Designing a minibinder against a Thorarchaeota TrmB domain protein

The target was the transcription regulator TrmB N-terminal domain-containing protein from Candidatus Thorarchaeota.

Target sequence: MREVSELQYEEVLEIIGLDKTRKEMLVLGALLKVQKEPTEFIDFETLREQLAIDEGSRKGKDSLIYRSLSWLEKEGFLRIDKSGHKHGYNSSIAIIDKALEKMVNKAIKSLEKNLQDINSDITFLSEMNVDIMASSVVDLAAGKEKIEKTVFAQGWENILKLFDNKLYKDLKEGDVVRVKLEWLSGIDYLEPRRTIQYEELLQNGVEIRALDHNRGEKKLRPGMKKMLVNMRDTGSKVGYRILPREDSTYQFIGRNTEGIVLIVSESPLSATWLPRSSNSELVDNAIDSFDRDYKLGIDLLDYEG

Starting binder sequence: DDYFDLTPEARALLFELVFFARNFGANSEEYKEAKKDVENSPDIPDKLRKAYLEFGEEAAKKKSE

This is the structural model for those sequences.
Amino acid sequence: MREVSELQYEEVLEIIGLDKTRKEMLVLGALLKVQKEPTEFIDFETLREQLAIDEGSRKGKDSLIYRSLSWLEKEGFLRIDKSGHKHGYNSSIAIIDKALEKMVNKAIKSLEKNLQDINSDITFLSEMNVDIMASSVVDLAAGKEKIEKTVFAQGWENILKLFDNKLYKDLKEGDVVRVKLEWLSGIDYLEPRRTIQYEELLQNGVEIRALDHNRGEKKLRPGMKKMLVNMRDTGSKVGYRILPREDSTYQFIGRNTEGIVLIVSESPLSATWLPRSSNSELVDNAIDSFDRDYKLGIDLLDYEG
Amino acid sequence: DDYFDLTPEARALLFELVFFARNFGANSEEYKEAKKDVENSPDIPDKLRKAYLEFGEEAAKKKSE
């Protein structure tokens, strides 16, 4: 008969992703073996010696042990005292208890998100009009253009994916991105990975037209003009204009005339992709209104603020 | 993601840092001033500050090479 409590804990640890054979678990075990007190900090050499005993070999690389310690600290399984030139390492049942609680809660939240996604899919399928779906299949067989659907996104990560998948994917020379700004001013391309992506779009000949809200008496940041000059001097097709009057509350990013991502709420942050095929009147009106306002907008280089 | 919780002013500082690092290089006054602004801003959490300064330093070195 297996030791039920010991085997239960190992099985639970494996379920939450903590395999007992992981280097991190061996390092933590060695640390706990050499600590005489819960508050004692252990140096690296002492820990390495215990690991060599536990593994029956001194073949372990210091870099792997250091990476394991870094991971353990990041996940909250140990503390590092960095106050001296030699680091000290410490763990305890109380520290491990909090780390496991955090890890279990993170796993629960992940499962709850997956359940929400599944429920959304079930709702979508339950409300699907099979006649429209059948008509779409016939249209595809006849070579007719597929009707594109709206896509809703909530939260930063999902909205960034929406931008990537609907706005920026496969853009090429001659394409136009319209950016109607209020709170989005600069944030999409300020994130380092996004900055590289936007610079590549501009270098490939994509035109960006940005229309910022009326700033009133607010001062222009010193660097904004320099950045625009640099982009234009390197051949980028970029326009940034400031609306001379009070603006509507709508914020959107448009891909050519194909559709827009409309910001529908700022708290909670929510956006929807509206392809032109789903609501041509709204998309066309947004683009036309943008183009009229952009024509009247004050070029950033001429703006006195 | 903590980035989008920043004020517009803080995001602008991070954008300028990355832009000037990548396009003007390590020896430019624009990068040096943007770096100083990011280092001194009270509105940028330490985790993000460190990450963007490291990214910017790497990008600025590549540009200057």

Every structure and binding outcome here came from computation, not experiment.

Design 1. Upon the changes D1E, F4L, D5S and L14Y, the complex was predicted to form less readily than with the starting binder. In a binder loop, Phe4 had rested against the target's Trp156 and Leu160, whereas the smaller leucine reached only Trp156. The binder's new Tyr14 met target Pro192, but its Tyr52 left that proline and its Arg11 lost a hydrogen bond to the target backbone. These losses may have outweighed the gain, and the starting binder was kept.

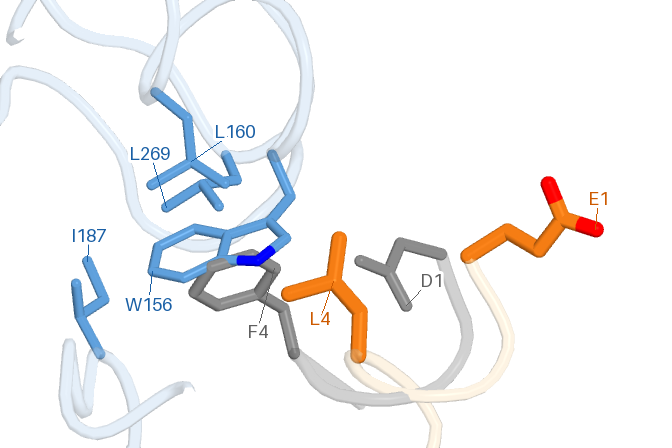
F4L and D1E with target Trp156 and Leu160, showing old side chains in gray, new ones in orange and target residues in blue. Each close-up shows one of several predicted models, with close polar atoms joined by dashes; the description keeps to bonds found in a majority of the models.

Design 2. Following E16T, F19Y, F20A and F55I, the binder was expected to bind far less tightly than the starting one. No reliable pose emerged, leaving only the old contacts as clues. On the binder's first helix, Glu16 had formed a salt bridge with target Arg221, and Phe20 had covered target Gly223, Lys226 and Met227. Removing that charge and that ring was a plausible cause, and the changes were dropped.

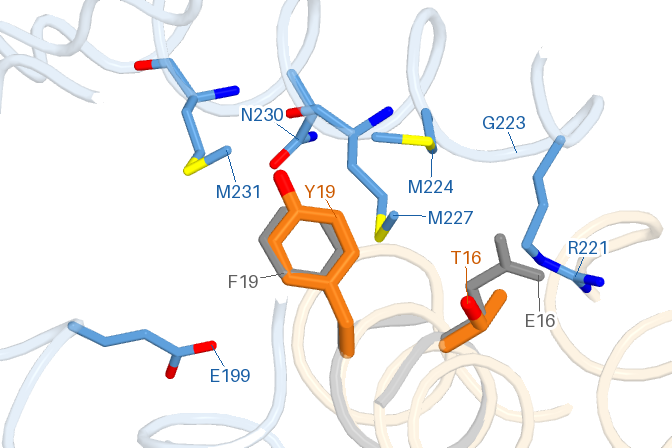
E16T and F19Y laid onto the earlier pose, with target Arg221, Met227 and Asn230.

Design 3. My read on D5E, L13M, F19Y and Y52H was a predicted gain in affinity. The binder's Tyr19 kept the phenylalanine's contacts with target Met227, Asn230 and Met231, while reaching Glu199 and hydrogen-bonding to Asn230. Tyrosine seemed suited to this mixed surface, offering a ring to the methionines and a hydroxyl to polar neighbors. On the binder's third helix, His52 hydrogen-bonded to the backbone of target Tyr189. The pose also shifted, and no single change could take the credit. This became the best design so far.

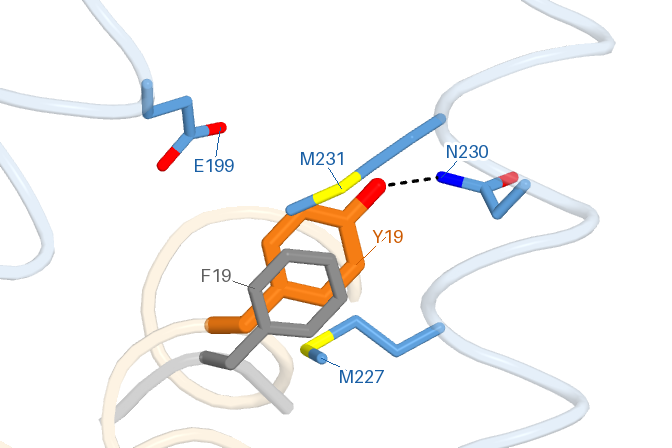
F19Y among target Glu199, Met227, Asn230 and Met231.

Design 4. With F15I and R22H made in the first helix, modelled binding improved. The binder's Ile15 still touched target Tyr189 and Met227 but no longer Thr195. Its His22 stayed against target Ile196, giving up the arginine's salt bridge to Glu199, and its Val18 newly reached Ile196. Smaller side chains may have let the helix settle better, though the contacts did not clearly explain the gain. Both changes were carried forward.

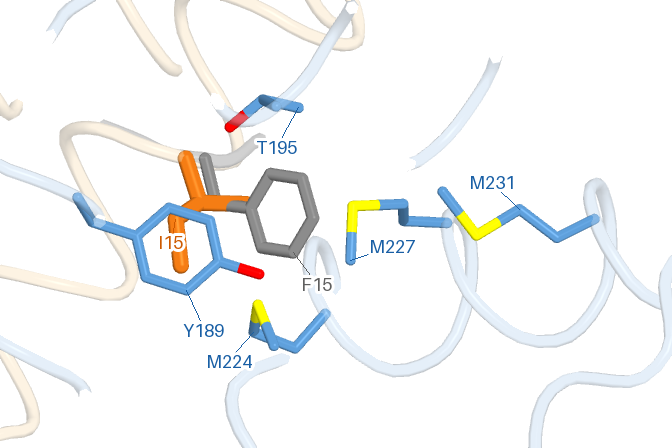
F15I beside target Tyr189, Thr195 and Met227.

Design 5. R11M and F55E in the binder greatly weakened predicted binding, and the complex could not be modelled with confidence. In the best design so far, binder Arg11 touched target Gly186, and binder Phe55 lay across target Pro192, Arg193 and Ile196. A charged glutamate probably suited the proline and isoleucine poorly, although losing the arginine may also have mattered. Neither change was kept.

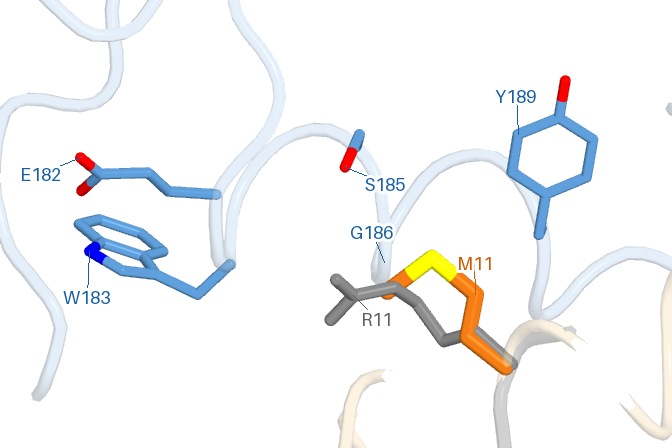
R11M laid onto the earlier pose, near target Trp183, Gly186 and Tyr189.

Design 6. Upon Y19N and A51G, the complex was predicted to form much less readily, with no dependable pose. Asparagine was probably too short and polar to replace the ring of binder Tyr19 against target Met227 and Met231. Binder Ala51 had only grazed target Pro192, but glycine can destabilize a helix, so it could have contributed too. Both changes were discarded.

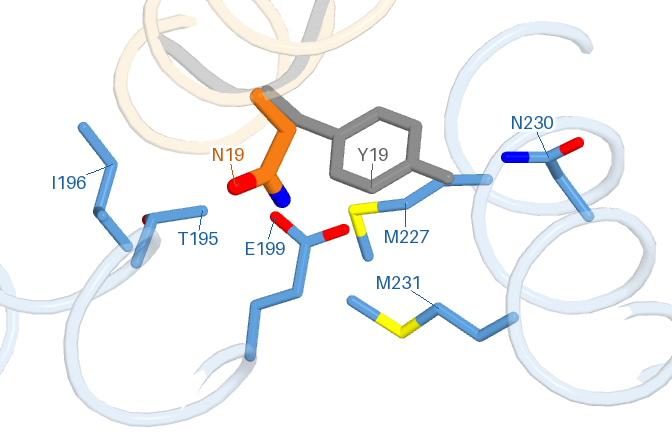
Y19N laid onto the earlier pose, with target Glu199, Met227, Asn230 and Met231.

Design 7. Following E9W, A12S, D37W and F55W, the binder was expected to hold the target less tightly than the best design so far. Its Glu9 had formed salt bridges with target Lys218 and Arg221, and its Asp37, on the second helix, had also paired with Arg221. Neutral tryptophans could not preserve those pairings, which likely hurt at this basic patch. Binder Trp55 merely touched the same residues as the phenylalanine had. The design was set aside.

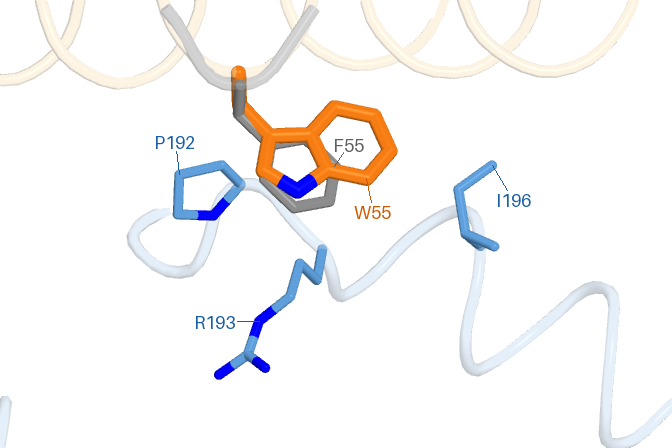
F55W against target Pro192, Arg193 and Ile196.

Design 8. For M13L, E16V, H52Y and F55I, my read of the prediction was a large loss in affinity. In a shifted pose, binder positions 13 and 16 both let go of target Arg221, removing a salt bridge. Binder Ile55 retained target Arg193 but lost Pro192 and Ile196. New hydrogen bonds from the binder's Tyr52 and Tyr3 apparently could not compensate, and nothing was carried forward.

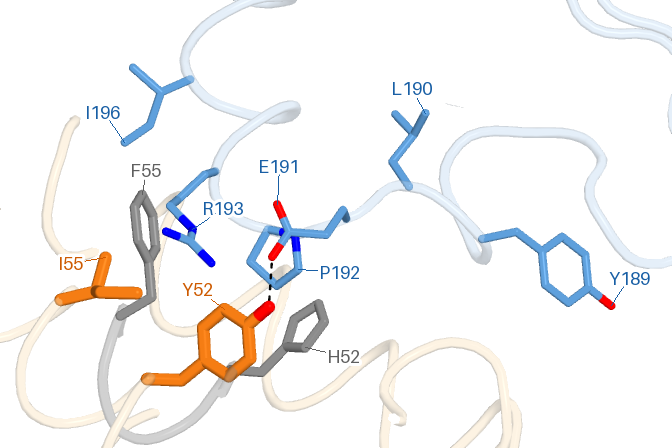
H52Y and F55I with target Glu191, Pro192, Arg193 and Ile196.

Design 9. When H22L and E30Q were made, computed binding was severely compromised, and the binder's placement became uncertain. Its His22 had leaned on target Ile196, while its Glu30, on the second helix, had formed a salt bridge with target Lys226. Glutamine keeps roughly the shape of glutamate without the charge, so a lost attraction was one possible cause, inseparable here from the leucine's effect. The pair was dropped.

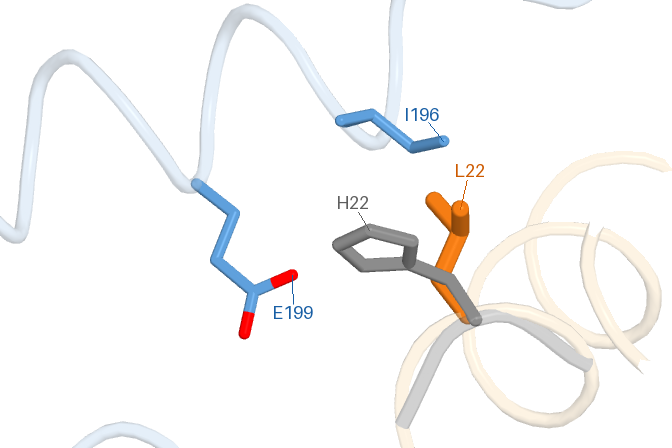
H22L laid onto the earlier pose, beside target Ile196 and Glu199.

Design 10. F4R, R11K, A12Q and A51E in the binder strengthened predicted binding. Where binder Ala12 had touched only target Met224, glutamine also reached Ile187 and hydrogen-bonded to the backbone of the target loop at Lys219 and Arg221. Binder Lys11 formed a salt bridge with target Asp188, as did binder Glu51 with target Arg193. The pose shifted, and binder Tyr3 gained hydrogen bonds to the backbone of target Ile187 and Leu190. These matched polar groups probably helped collectively, and this became the best design so far.

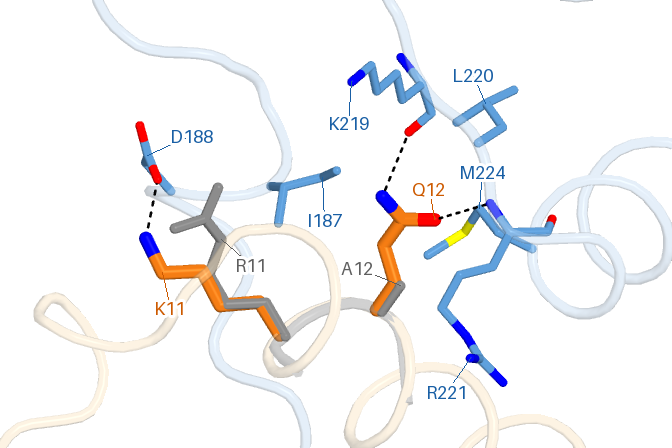
A12Q and R11K with target Asp188, Lys219 and Arg221, the old binder laid onto the new pose.

Design 11. Upon P8D and L48I, the complex was predicted to form about as readily as before. Binder Asp8 picked up target Leu184, while binder position 48 had no lasting contact either way. Elsewhere, binder Lys11 gained a hydrogen bond to the target backbone, but binder Tyr3 lost its own, and binder Glu51 came near the like-charged target Glu191. The effects seemed to cancel, and design 10 stayed in place.

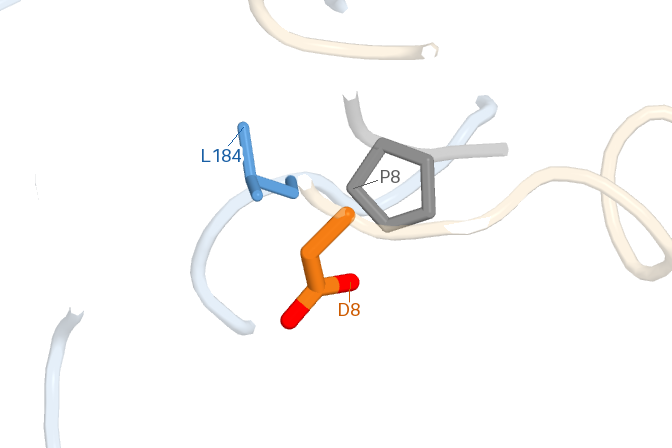
P8D next to target Leu184.

Design 12. Following Y3A, L14F, Y19T and F20I, the binder was expected to bind far less tightly, and no trustworthy pose was found. Its Tyr3 had sat against target Trp156 and Pro192, and its Tyr19 and Phe20 had both contacted target Met227. Smaller replacements probably left these surfaces poorly covered, although the contribution of each was unknown. None of the changes was retained.

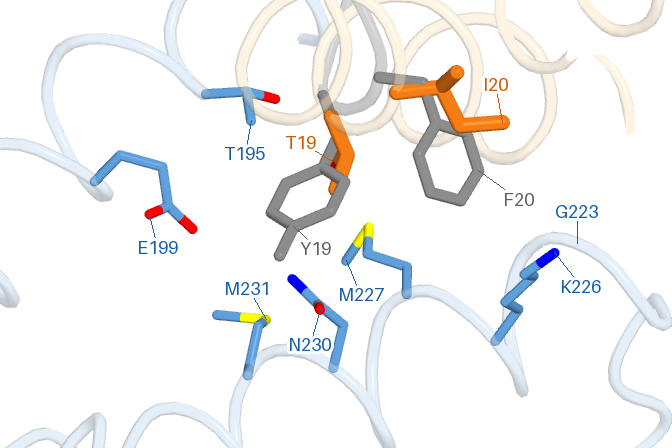
Y19T and F20I laid onto the earlier pose, with target Lys226, Met227 and Asn230.

Design 13. My read on I15L, E16I, H52F and F55A was a predicted loss in affinity. Binder Ile16 still met target Gly223 and Met224, but lacked the glutamate's salt bridge to Arg221 and hydrogen bond to the Met224 backbone. Binder Leu15 stayed on the target's Met224 and Met227, whereas binder positions 52 and 55 came away from the patch around target Arg193. Either loss could have explained the result, and the design was not kept.

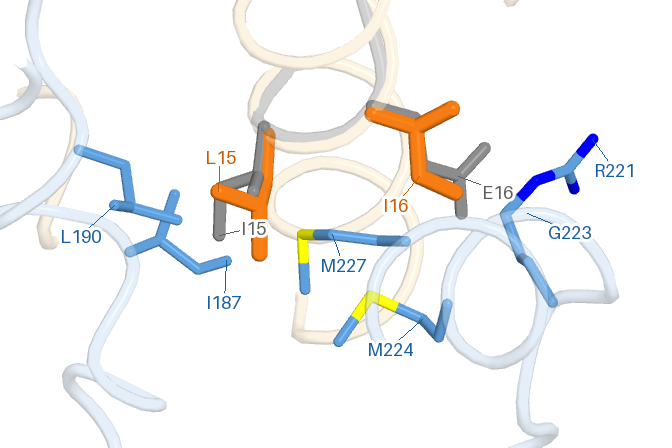
I15L and E16I with target Arg221, Met224 and Met227, the old binder laid onto the new pose.

Design 14. With Y3F, E9D, H22Q and E30A in place, modelled binding was badly compromised. Binder Phe3, lacking tyrosine's hydroxyl, lost both its hydrogen bonding and its packing against the target. Binder Ala30 gave up the salt bridge to target Lys226, and binder Gln22 no longer reached target Glu199. Binder Asp9 preserved the pairing with target Arg221, making it the least likely culprit. All the changes were dropped.

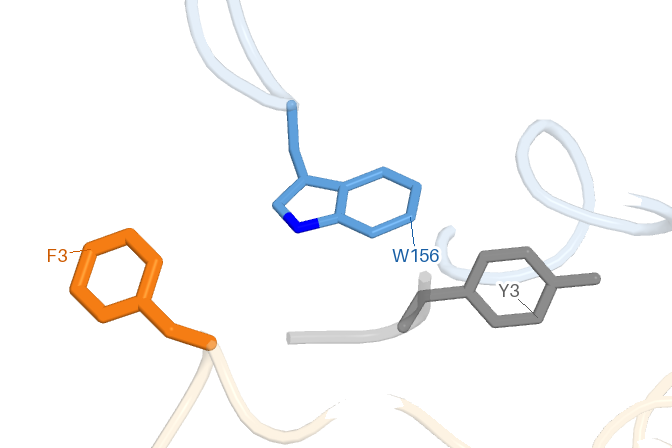
Y3F near target Trp156, the old binder laid onto the new pose.

Design 15. I15M, F20I, E30P and E51L in the binder sharply weakened predicted binding. The salt bridges to target Lys226 and Arg193 disappeared, binder Ile20 made no stable contact, and proline may have distorted the second helix. The binder adopted a different pose, with its Met15 against target Tyr250, Leu262 and Val264. That move more likely reflected a disrupted interface than a useful new site, and the design was discarded.

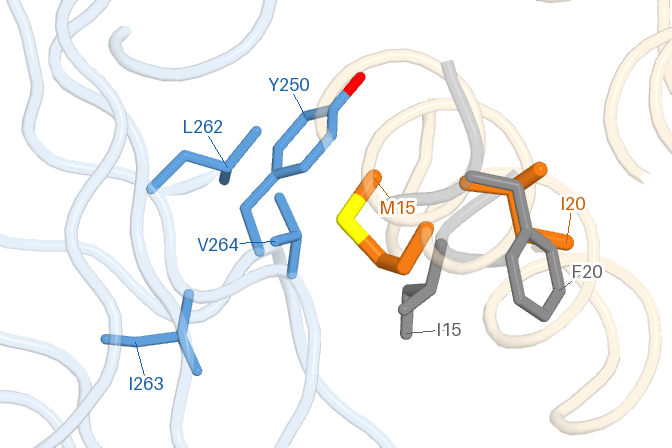
I15M and F20I with target Tyr250, Leu262 and Val264, the old binder laid onto the new pose.

Design 16. Upon E16T and Y19F, the complex was predicted to form far less readily, with no convincing pose. Threonine could not supply binder Glu16's salt bridge to target Arg221, and phenylalanine lacked the hydroxyl of binder Tyr19, a residue that had hydrogen-bonded to target Asn230. Since the starting binder had docked with Phe19, the glutamate was the likelier cause, though neither change was tested alone. Neither was kept.

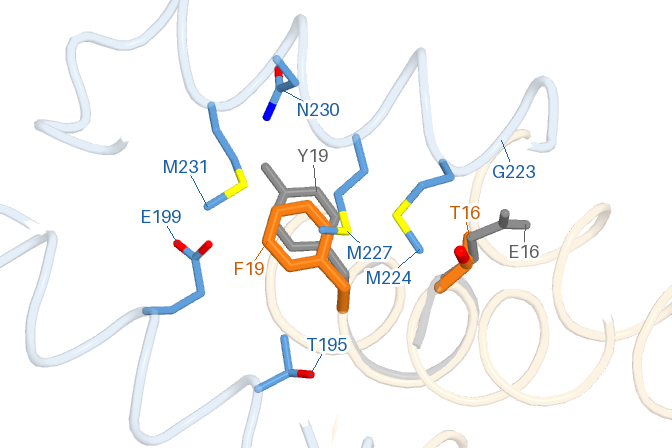
Y19F and E16T laid onto the earlier pose, with target Met224, Met227 and Asn230.

Design 10 was the best overall, with a confidently modelled interface and far better predicted binding than the start. It combined D5E, L13M, F19Y and Y52H from design 3, F15I and R22H from design 4, and its own F4R, R11K, A12Q and A51E.

Final binder sequence: DDYRELTPEAKQMLIELVYFAHNFGANSEEYKEAKKDVENSPDIPDKLRKEHLEFGEEAAKKKSE

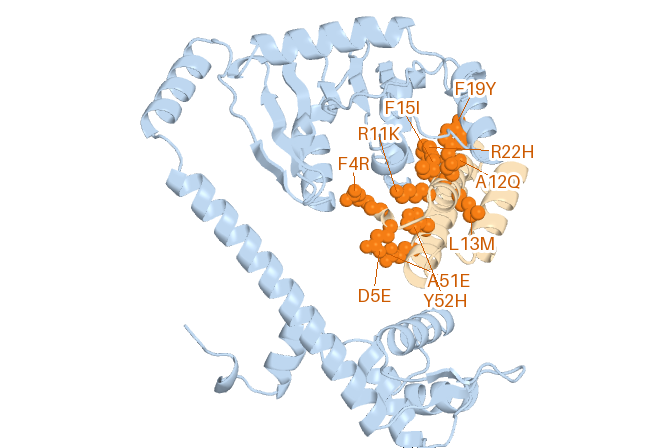
The whole final complex, with the target in pale blue, the binder in pale orange and side chains that differ from the start as orange spheres.

Because changes always came in groups, the target's preferences at single positions remained inferences. The predictions favored a first helix that laid nonpolar side chains on the target's methionines: isoleucine at binder position 15, phenylalanine at 20, and a tyrosine at 19 that also hydrogen-bonded to target Asn230. They favored binder His22, His52 and Phe55 over the target patch of Pro192, Arg193 and Ile196, with binder Tyr3 and Gln12 hydrogen-bonding to the backbone of target loops.

Around that core, the predictions favored complementary charges: binder Glu9, Glu16 and Asp37 for target Arg221, binder Glu30 for target Lys226, binder Glu51 for target Arg193, and binder Lys11 for target Asp188. The changes to avoid were those that neutralized these acids or removed the rings at binder positions 19 and 20. Every design that replaced the binder's Tyr3, Glu16, Phe20, Glu30 or Phe55 was predicted to bind less well.